Researcher: This site mixes greasy side chains with acidic ones on a haloacid dehalogenase, type II, from Basidiomycota. How does a minibinder cover the first while finding partners for the second?

The target: MPSVVFDVVGTCFSYDNGAVALQARLGPKLAEFGLPSKLLFYSWVTSTERDYSYLSQIKQYKPFFQIMSSTLTRLLFQSGVPQEALADFFTQDDIEYIMSEYKKLKARPGLAEMMQTLRDGGFEVWCCSDANVDRVKGYFDHAGVEMPLDHILSADMVKAGKPEPAVYKFAREQAGSDKPGEVSVFAASHAWDCVAAKAAGFVTAYTTTYEYDECVDIFGKADFVAPDLVSLGQGIVDKWGRK

The starting binder: GDDDDDDDFDDDDDEDIDELVKRLSKMKPENLQRYKDYFEDIASDDDDDDEYAKMFRRRMKRLLRRLEAREAQ

Co-folded model of the target and the binder:
């Protein structure tokens, strides 16, 4: 049976609740230093992703949320908050609130429809995330979208972070087919994720919903590109589906 | 002591877990071991979290017991 493995955060679920949570707790203080909350939140996500990948590469793997919840002060300083303002900038309660809202990310439009289209098209649907399994299961449960527990693949399970080959090898072994003519699709909103998955033997489907621009001069082209989840699901079926 | 949180909810959870055990039992042994190790890590975390996390840990403990029982056959 052909399969699709989805990246989760950014692809199936939007980061925006985290930015809203940061604005709610720290927005006025950030404004005093000219720091837009949305920009700071996405900078926080991006710097956490970098540290996560670097720690994994040096064989000192740490879970994503552990890194993110520990690095806000550093981000504030790098963003221009002076040293004398750092100690009182936020409380542990502020971190706990923001991380709690990051556990409640909203499904992107069309997630349920896309998953149904793929399943009706004869595809097994899987996901592969840097997030732990219980957080990912929580996202799908809260959205009311079916994702069986044994179809949730996590970097935590192999103690290696994306884009390390071990993550995609694990995903290929679990969700892939050895049968000739059966396809294993990796679907993501991050161009680097598609590149790493292609190296592991997936065909790739990229949605522009998070990044807008694939930056093909750097990352090359995914095998299929769509602007949203509904088009992504239909395009995967049209391109690789069995009649 | 007595924990009546487990009695009536466990029947519905047990049916879902039985289907999951059937699917997991078909995995290659090394992949099944990764799931078991991961579920053991989750089940052994006794930090108090939100209600969803507590429910999830309880389900993982039940899952591990069912997998071990099946392997003993």

Modeller: It starts by setting three helices against the site, with contacts centred on the target's L149, D150 and M157. All structures and effects on binding here are computed, not measured. Each variant is compared with the baseline, the best design so far.

Researcher: Is R34→F, in the binder's second helix, better, worse or a tie?

Modeller: A predicted tie. Arginine lies against the target's V158 and F170, and phenylalanine keeps F170 while trading V158 for M157. The charge seems dispensable.

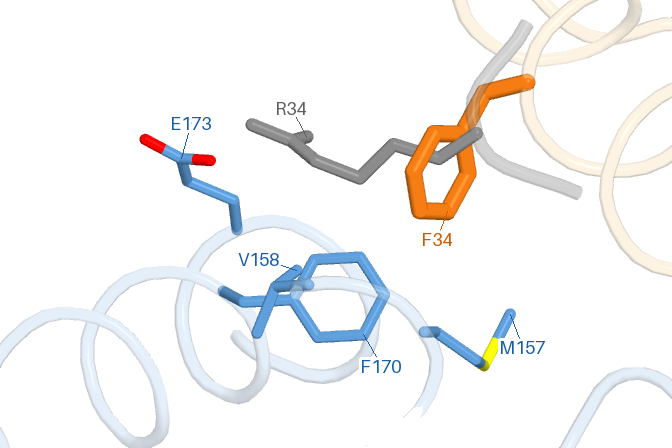
R34→F beside target M157, V158 and F170, with the old side chain gray, the new one orange and target residues blue. These views use one predicted model apiece and draw its polar contacts as dashes; the description keeps to bonds found in a majority of the models.

Researcher: Is Y52→H, in the third helix, tolerated?

Modeller: No, predicted affinity falls. Tyrosine rests on the target's G138 and hydrogen-bonds to its backbone and to D141. The histidine variant has no reliable placement, perhaps because the shorter ring cannot reach those partners.

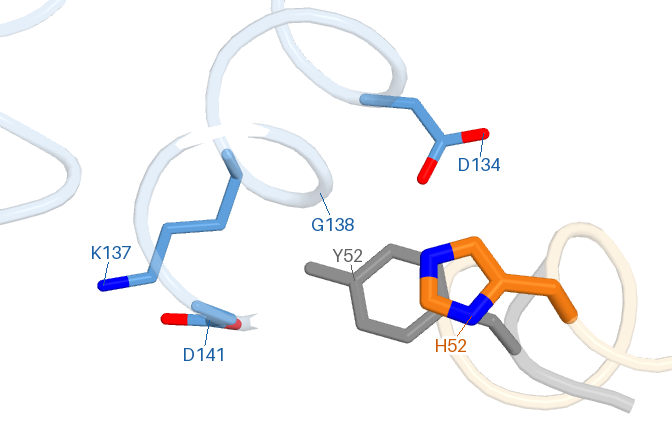
Y52→H near target G138 and D141.

Researcher: Does R23→H, in the first helix, leave affinity intact?

Modeller: No, it is predicted to drop sharply. Arginine forms a salt bridge with the target's D150. Histidine is shorter and mostly neutral, which may explain why the binder no longer docks convincingly.

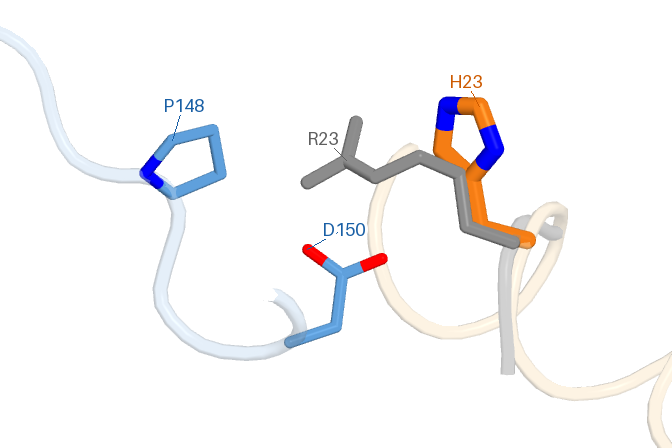
R23→H laid onto the earlier design's pose, near target P148 and D150.

Researcher: True or false: L20→I, in the same helix, outperforms the baseline.

Modeller: False, they are predicted to tie. Leucine touches the target's L149 and D150, while isoleucine keeps only D150, at no apparent cost.

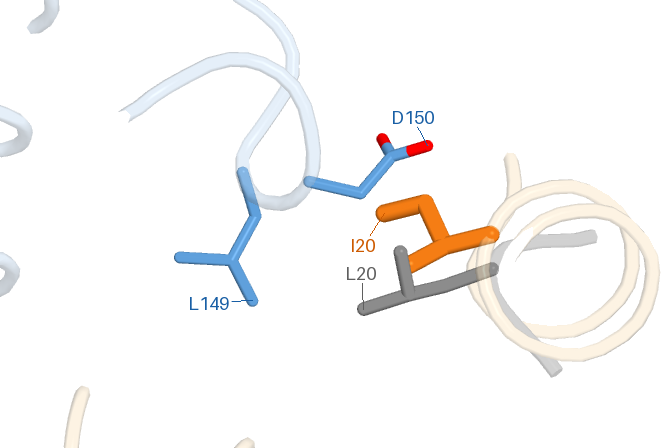
L20→I beside target L149 and D150.

Researcher: Does N31→H, in the second helix, improve or spoil binding?

Modeller: Neither, in the prediction. Histidine still leans on the target's Q174 but loses asparagine's hydrogen bond to it. Elsewhere, the binder's Y38 gains one to the target's D156, possibly compensating.

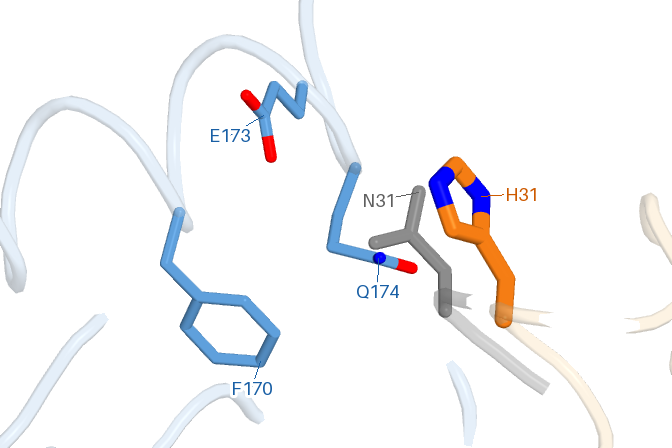
N31→H near target F170, E173 and Q174.

Researcher: Against the baseline, does F56→S in the third helix bind better?

Modeller: No, predicted binding declines steeply. Phenylalanine nestles among the target's D134, K137 and L149. Serine would probably leave that space empty, and no dependable complex emerges.

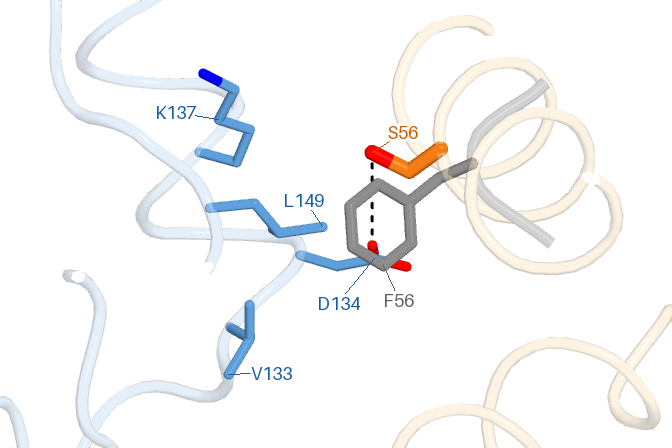
F56→S near target D134, K137 and L149.

Researcher: How would you tag L20→M?

Modeller: Worse, as modelled, and the binder's position becomes uncertain. Methionine is longer and more flexible than leucine or isoleucine, and may fit poorly beside the target's L149 and D150.

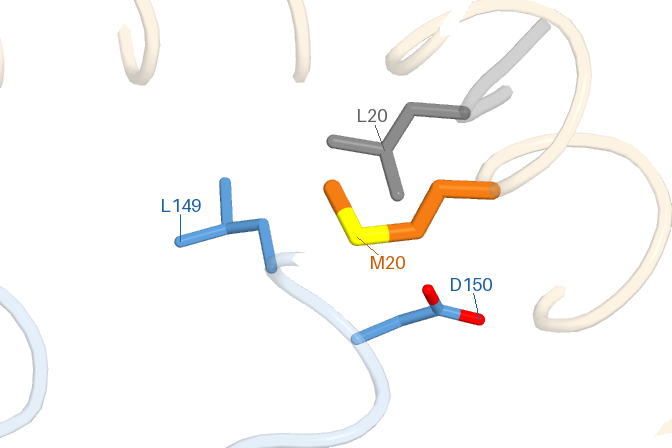
L20→M beside target L149 and D150.

Researcher: Is Y35→F, in the second helix, tolerated?

Modeller: Yes, with predicted affinity about unchanged. The hydrogen bond to the target's D150 backbone goes with the hydroxyl, but the ring stays on M157. That packing may be what matters.

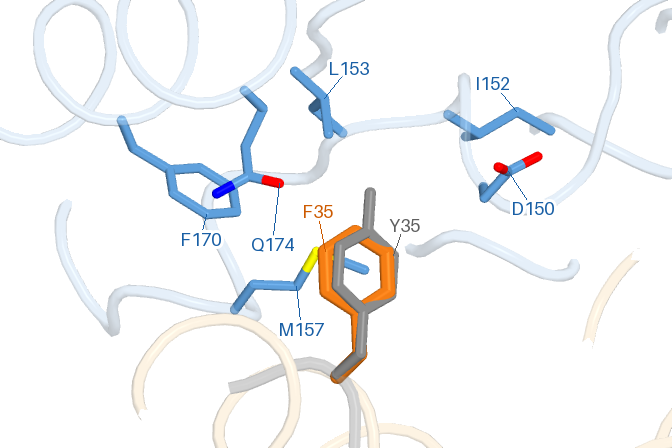
Y35→F near target D150 and M157.

Researcher: Does N31→Y preserve affinity?

Modeller: Yes, it holds in the prediction. Tyrosine spreads across the target's F170, E173 and Q174, hydrogen-bonding to E173 instead of Q174. The wider contact earns nothing, so this position seems permissive. The starting design is still the baseline.

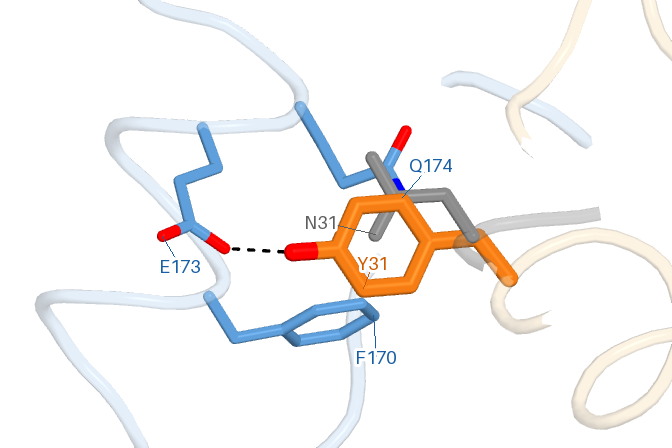
N31→Y beside target F170, E173 and Q174.

Researcher: True or false: F39→Y, in the second helix, beats the baseline.

Modeller: True, by a large predicted margin, and it becomes the baseline. Phenylalanine only grazes the target's L149, whereas tyrosine packs against it. The binder's Y35 switches its hydrogen bond from the D150 backbone to Q174, and its Y38 bonds to D156. Those bonds also appear in tied variants, so better seating on L149 is the likelier cause.

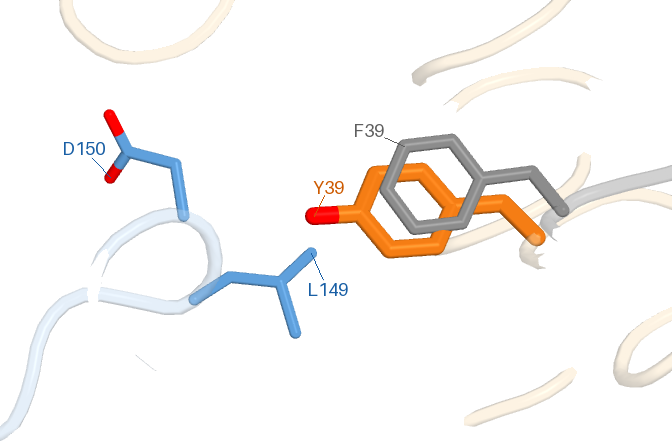
F39→Y beside target L149 and D150.

Researcher: Does D3→E, in the binder's acidic tail, help or hurt?

Modeller: It is predicted to do neither. The charge is the same, and neither side chain keeps any lasting contact with the target.

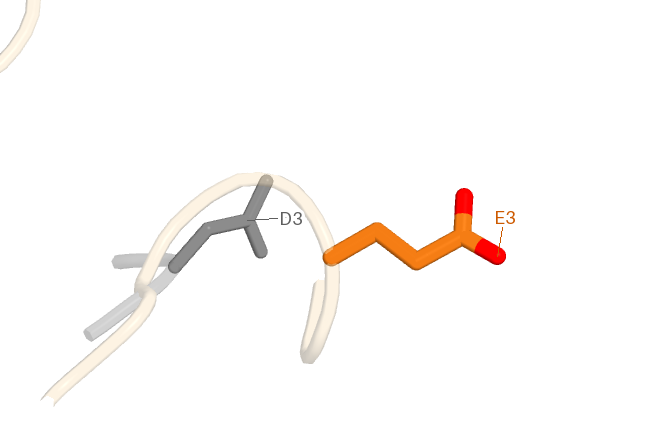
D3→E with the old binder laid onto the new pose and no target residue close enough to draw.

Researcher: Does F56→Y improve on the baseline?

Modeller: No, predicted binding is far weaker, with no trustworthy pose. The added hydroxyl may be crowded or left without a partner among the target's D134, K137 and L149. With the serine result, this suggests a snug space for a nonpolar ring.

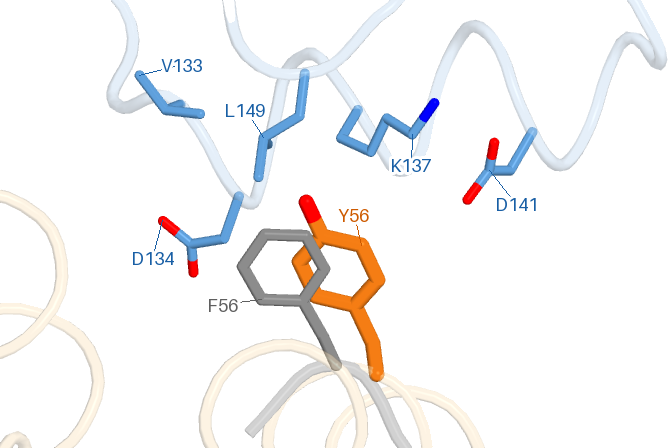
F56→Y laid onto the earlier design's pose, near target D134, K137 and L149.

Researcher: Better, worse or a tie for Y39→V?

Modeller: Worse, by prediction. Valine loses tyrosine's contact with the target's L149, presumably for lack of reach. The binder's Y35 and Y38 also lose their hydrogen bonds to Q174 and D156, and new packing by its L24 and N31 does not make up the difference.

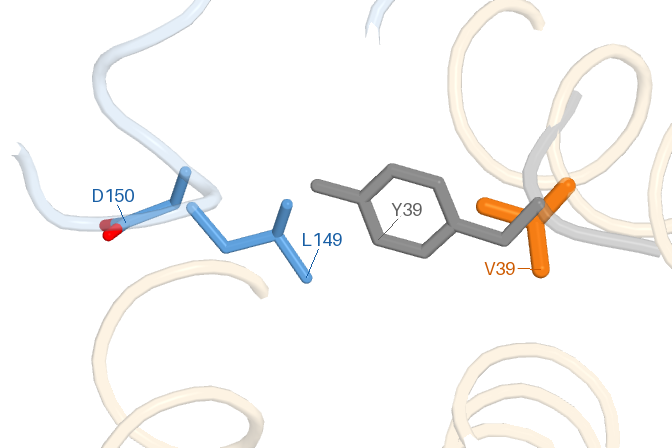
Y39→V near target L149 and D150.

Researcher: Is L24→R, in the first helix, tolerated?

Modeller: No, much of the predicted affinity is lost. Leucine just brushes the target's D150, so arginine might seem a natural partner, yet the docking becomes unreliable. The contacts do not explain why, though crowding or disturbed packing within the binder is possible.

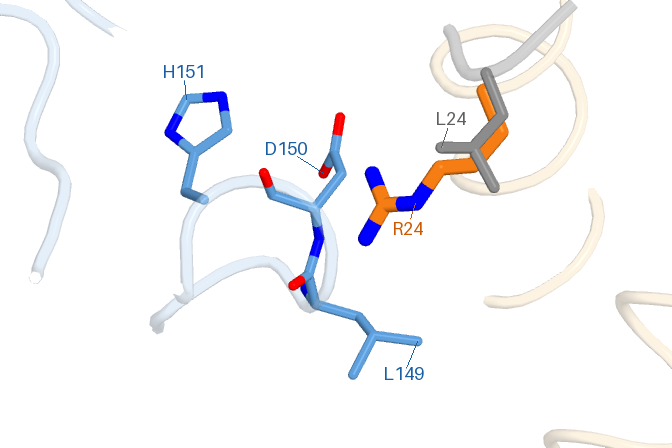
L24→R laid onto the earlier design's pose, near target L149, D150 and H151.

Researcher: Does D16→E, also in the first helix, leave affinity as it is?

Modeller: No, predicted affinity rises, and the mutation joins Y39 in the baseline. Aspartate has no stable contact, while glutamate just reaches the target's K137. The extra methylene plausibly brings opposite charges closer, and glutamate also suits helices better.

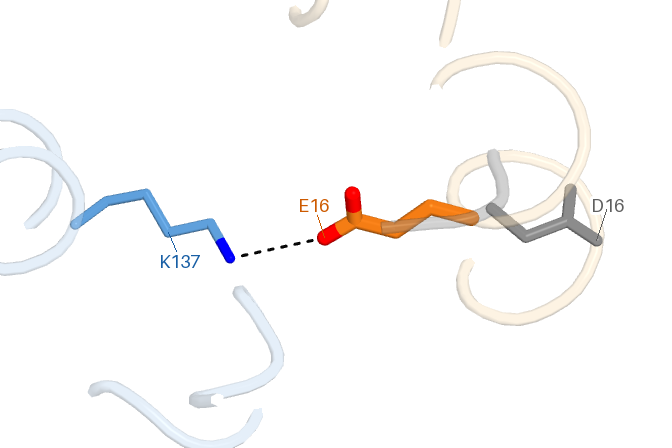
D16→E near target K137.

Researcher: True or false: L20→V outperforms this baseline.

Modeller: True in the prediction, and it is carried forward. Valine keeps the target's D150 and gives up L149, while the binder's E16 gains a hydrogen bond to the L149 backbone. The smaller side chain may let the helix settle closer. Isoleucine and methionine were tried before Y39 and E16 arrived, so the comparison is imperfect.

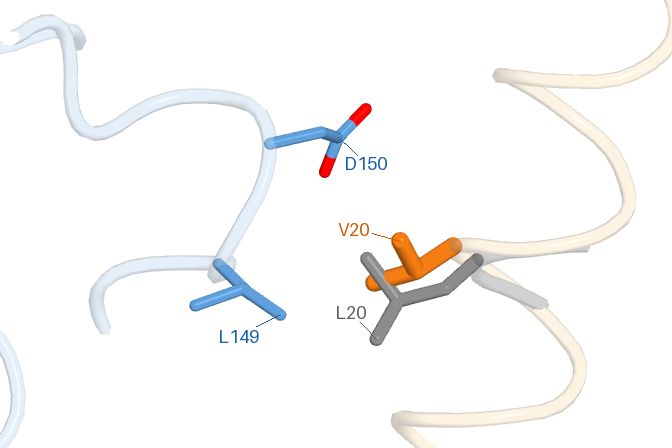
L20→V beside target L149 and D150.

Researcher: Does Y39→K improve or spoil binding?

Modeller: It is predicted to spoil it badly, leaving no credible pose. Lysine puts a flexible, charged chain where tyrosine's ring covers the target's L149, probably a poor match for that nonpolar surface.

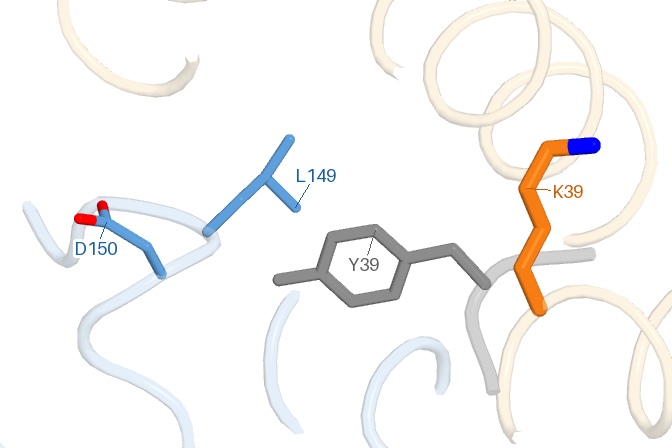
Y39→K near target L149 and D150.

Researcher: Which design is best overall?

Modeller: The one carrying F39→Y, D16→E and L20→V. It is predicted to bind far better than the start, and its interface is modelled with confidence.

Its sequence: GDDDDDDDFDDDDDEEIDEVVKRLSKMKPENLQRYKDYYEDIASDDDDDDEYAKMFRRRMKRLLRRLEAREAQ

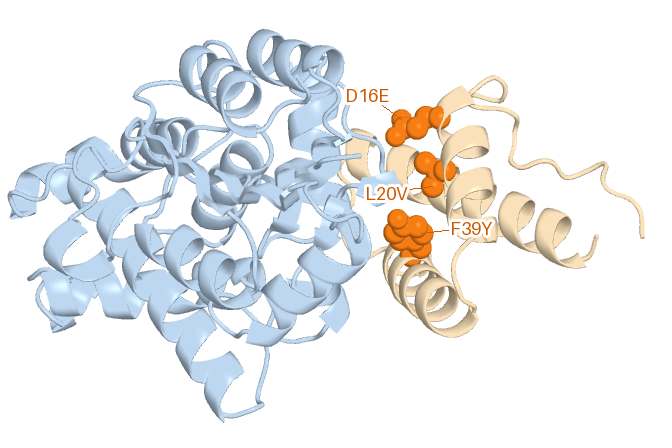
The final complex, with the target pale blue, the binder pale orange and the side chains changed from the start as orange spheres.

Researcher: What does this target want from a binder?

Modeller: The predictions favor covering the target's L149 with aromatic rings, specifically tyrosine at binder position 39 and phenylalanine at 56. The same hydroxyl that helps at 39 hurts at 56, so each ring must suit its own surroundings.

Around that core, they favor long charged side chains: the binder's R23 pairs with the target's D150, and in the final model its E16 pairs with K137. Position 52 prefers tyrosine, reaching G138 and D141, and position 20 does best with a compact valine. Either ring tried at 35 can cover M157. The binder's Y38, I42, D48 and M60 also make contacts, but their importance is untested, while positions 3, 31 and 34 accept the changes tried.

The predictions argue against histidine at 23 or 52, serine or tyrosine at 56, valine or lysine at 39, methionine at 20 and arginine at 24. They reward the right reach and shape near L149 and K137 more than extra contacts around Q174.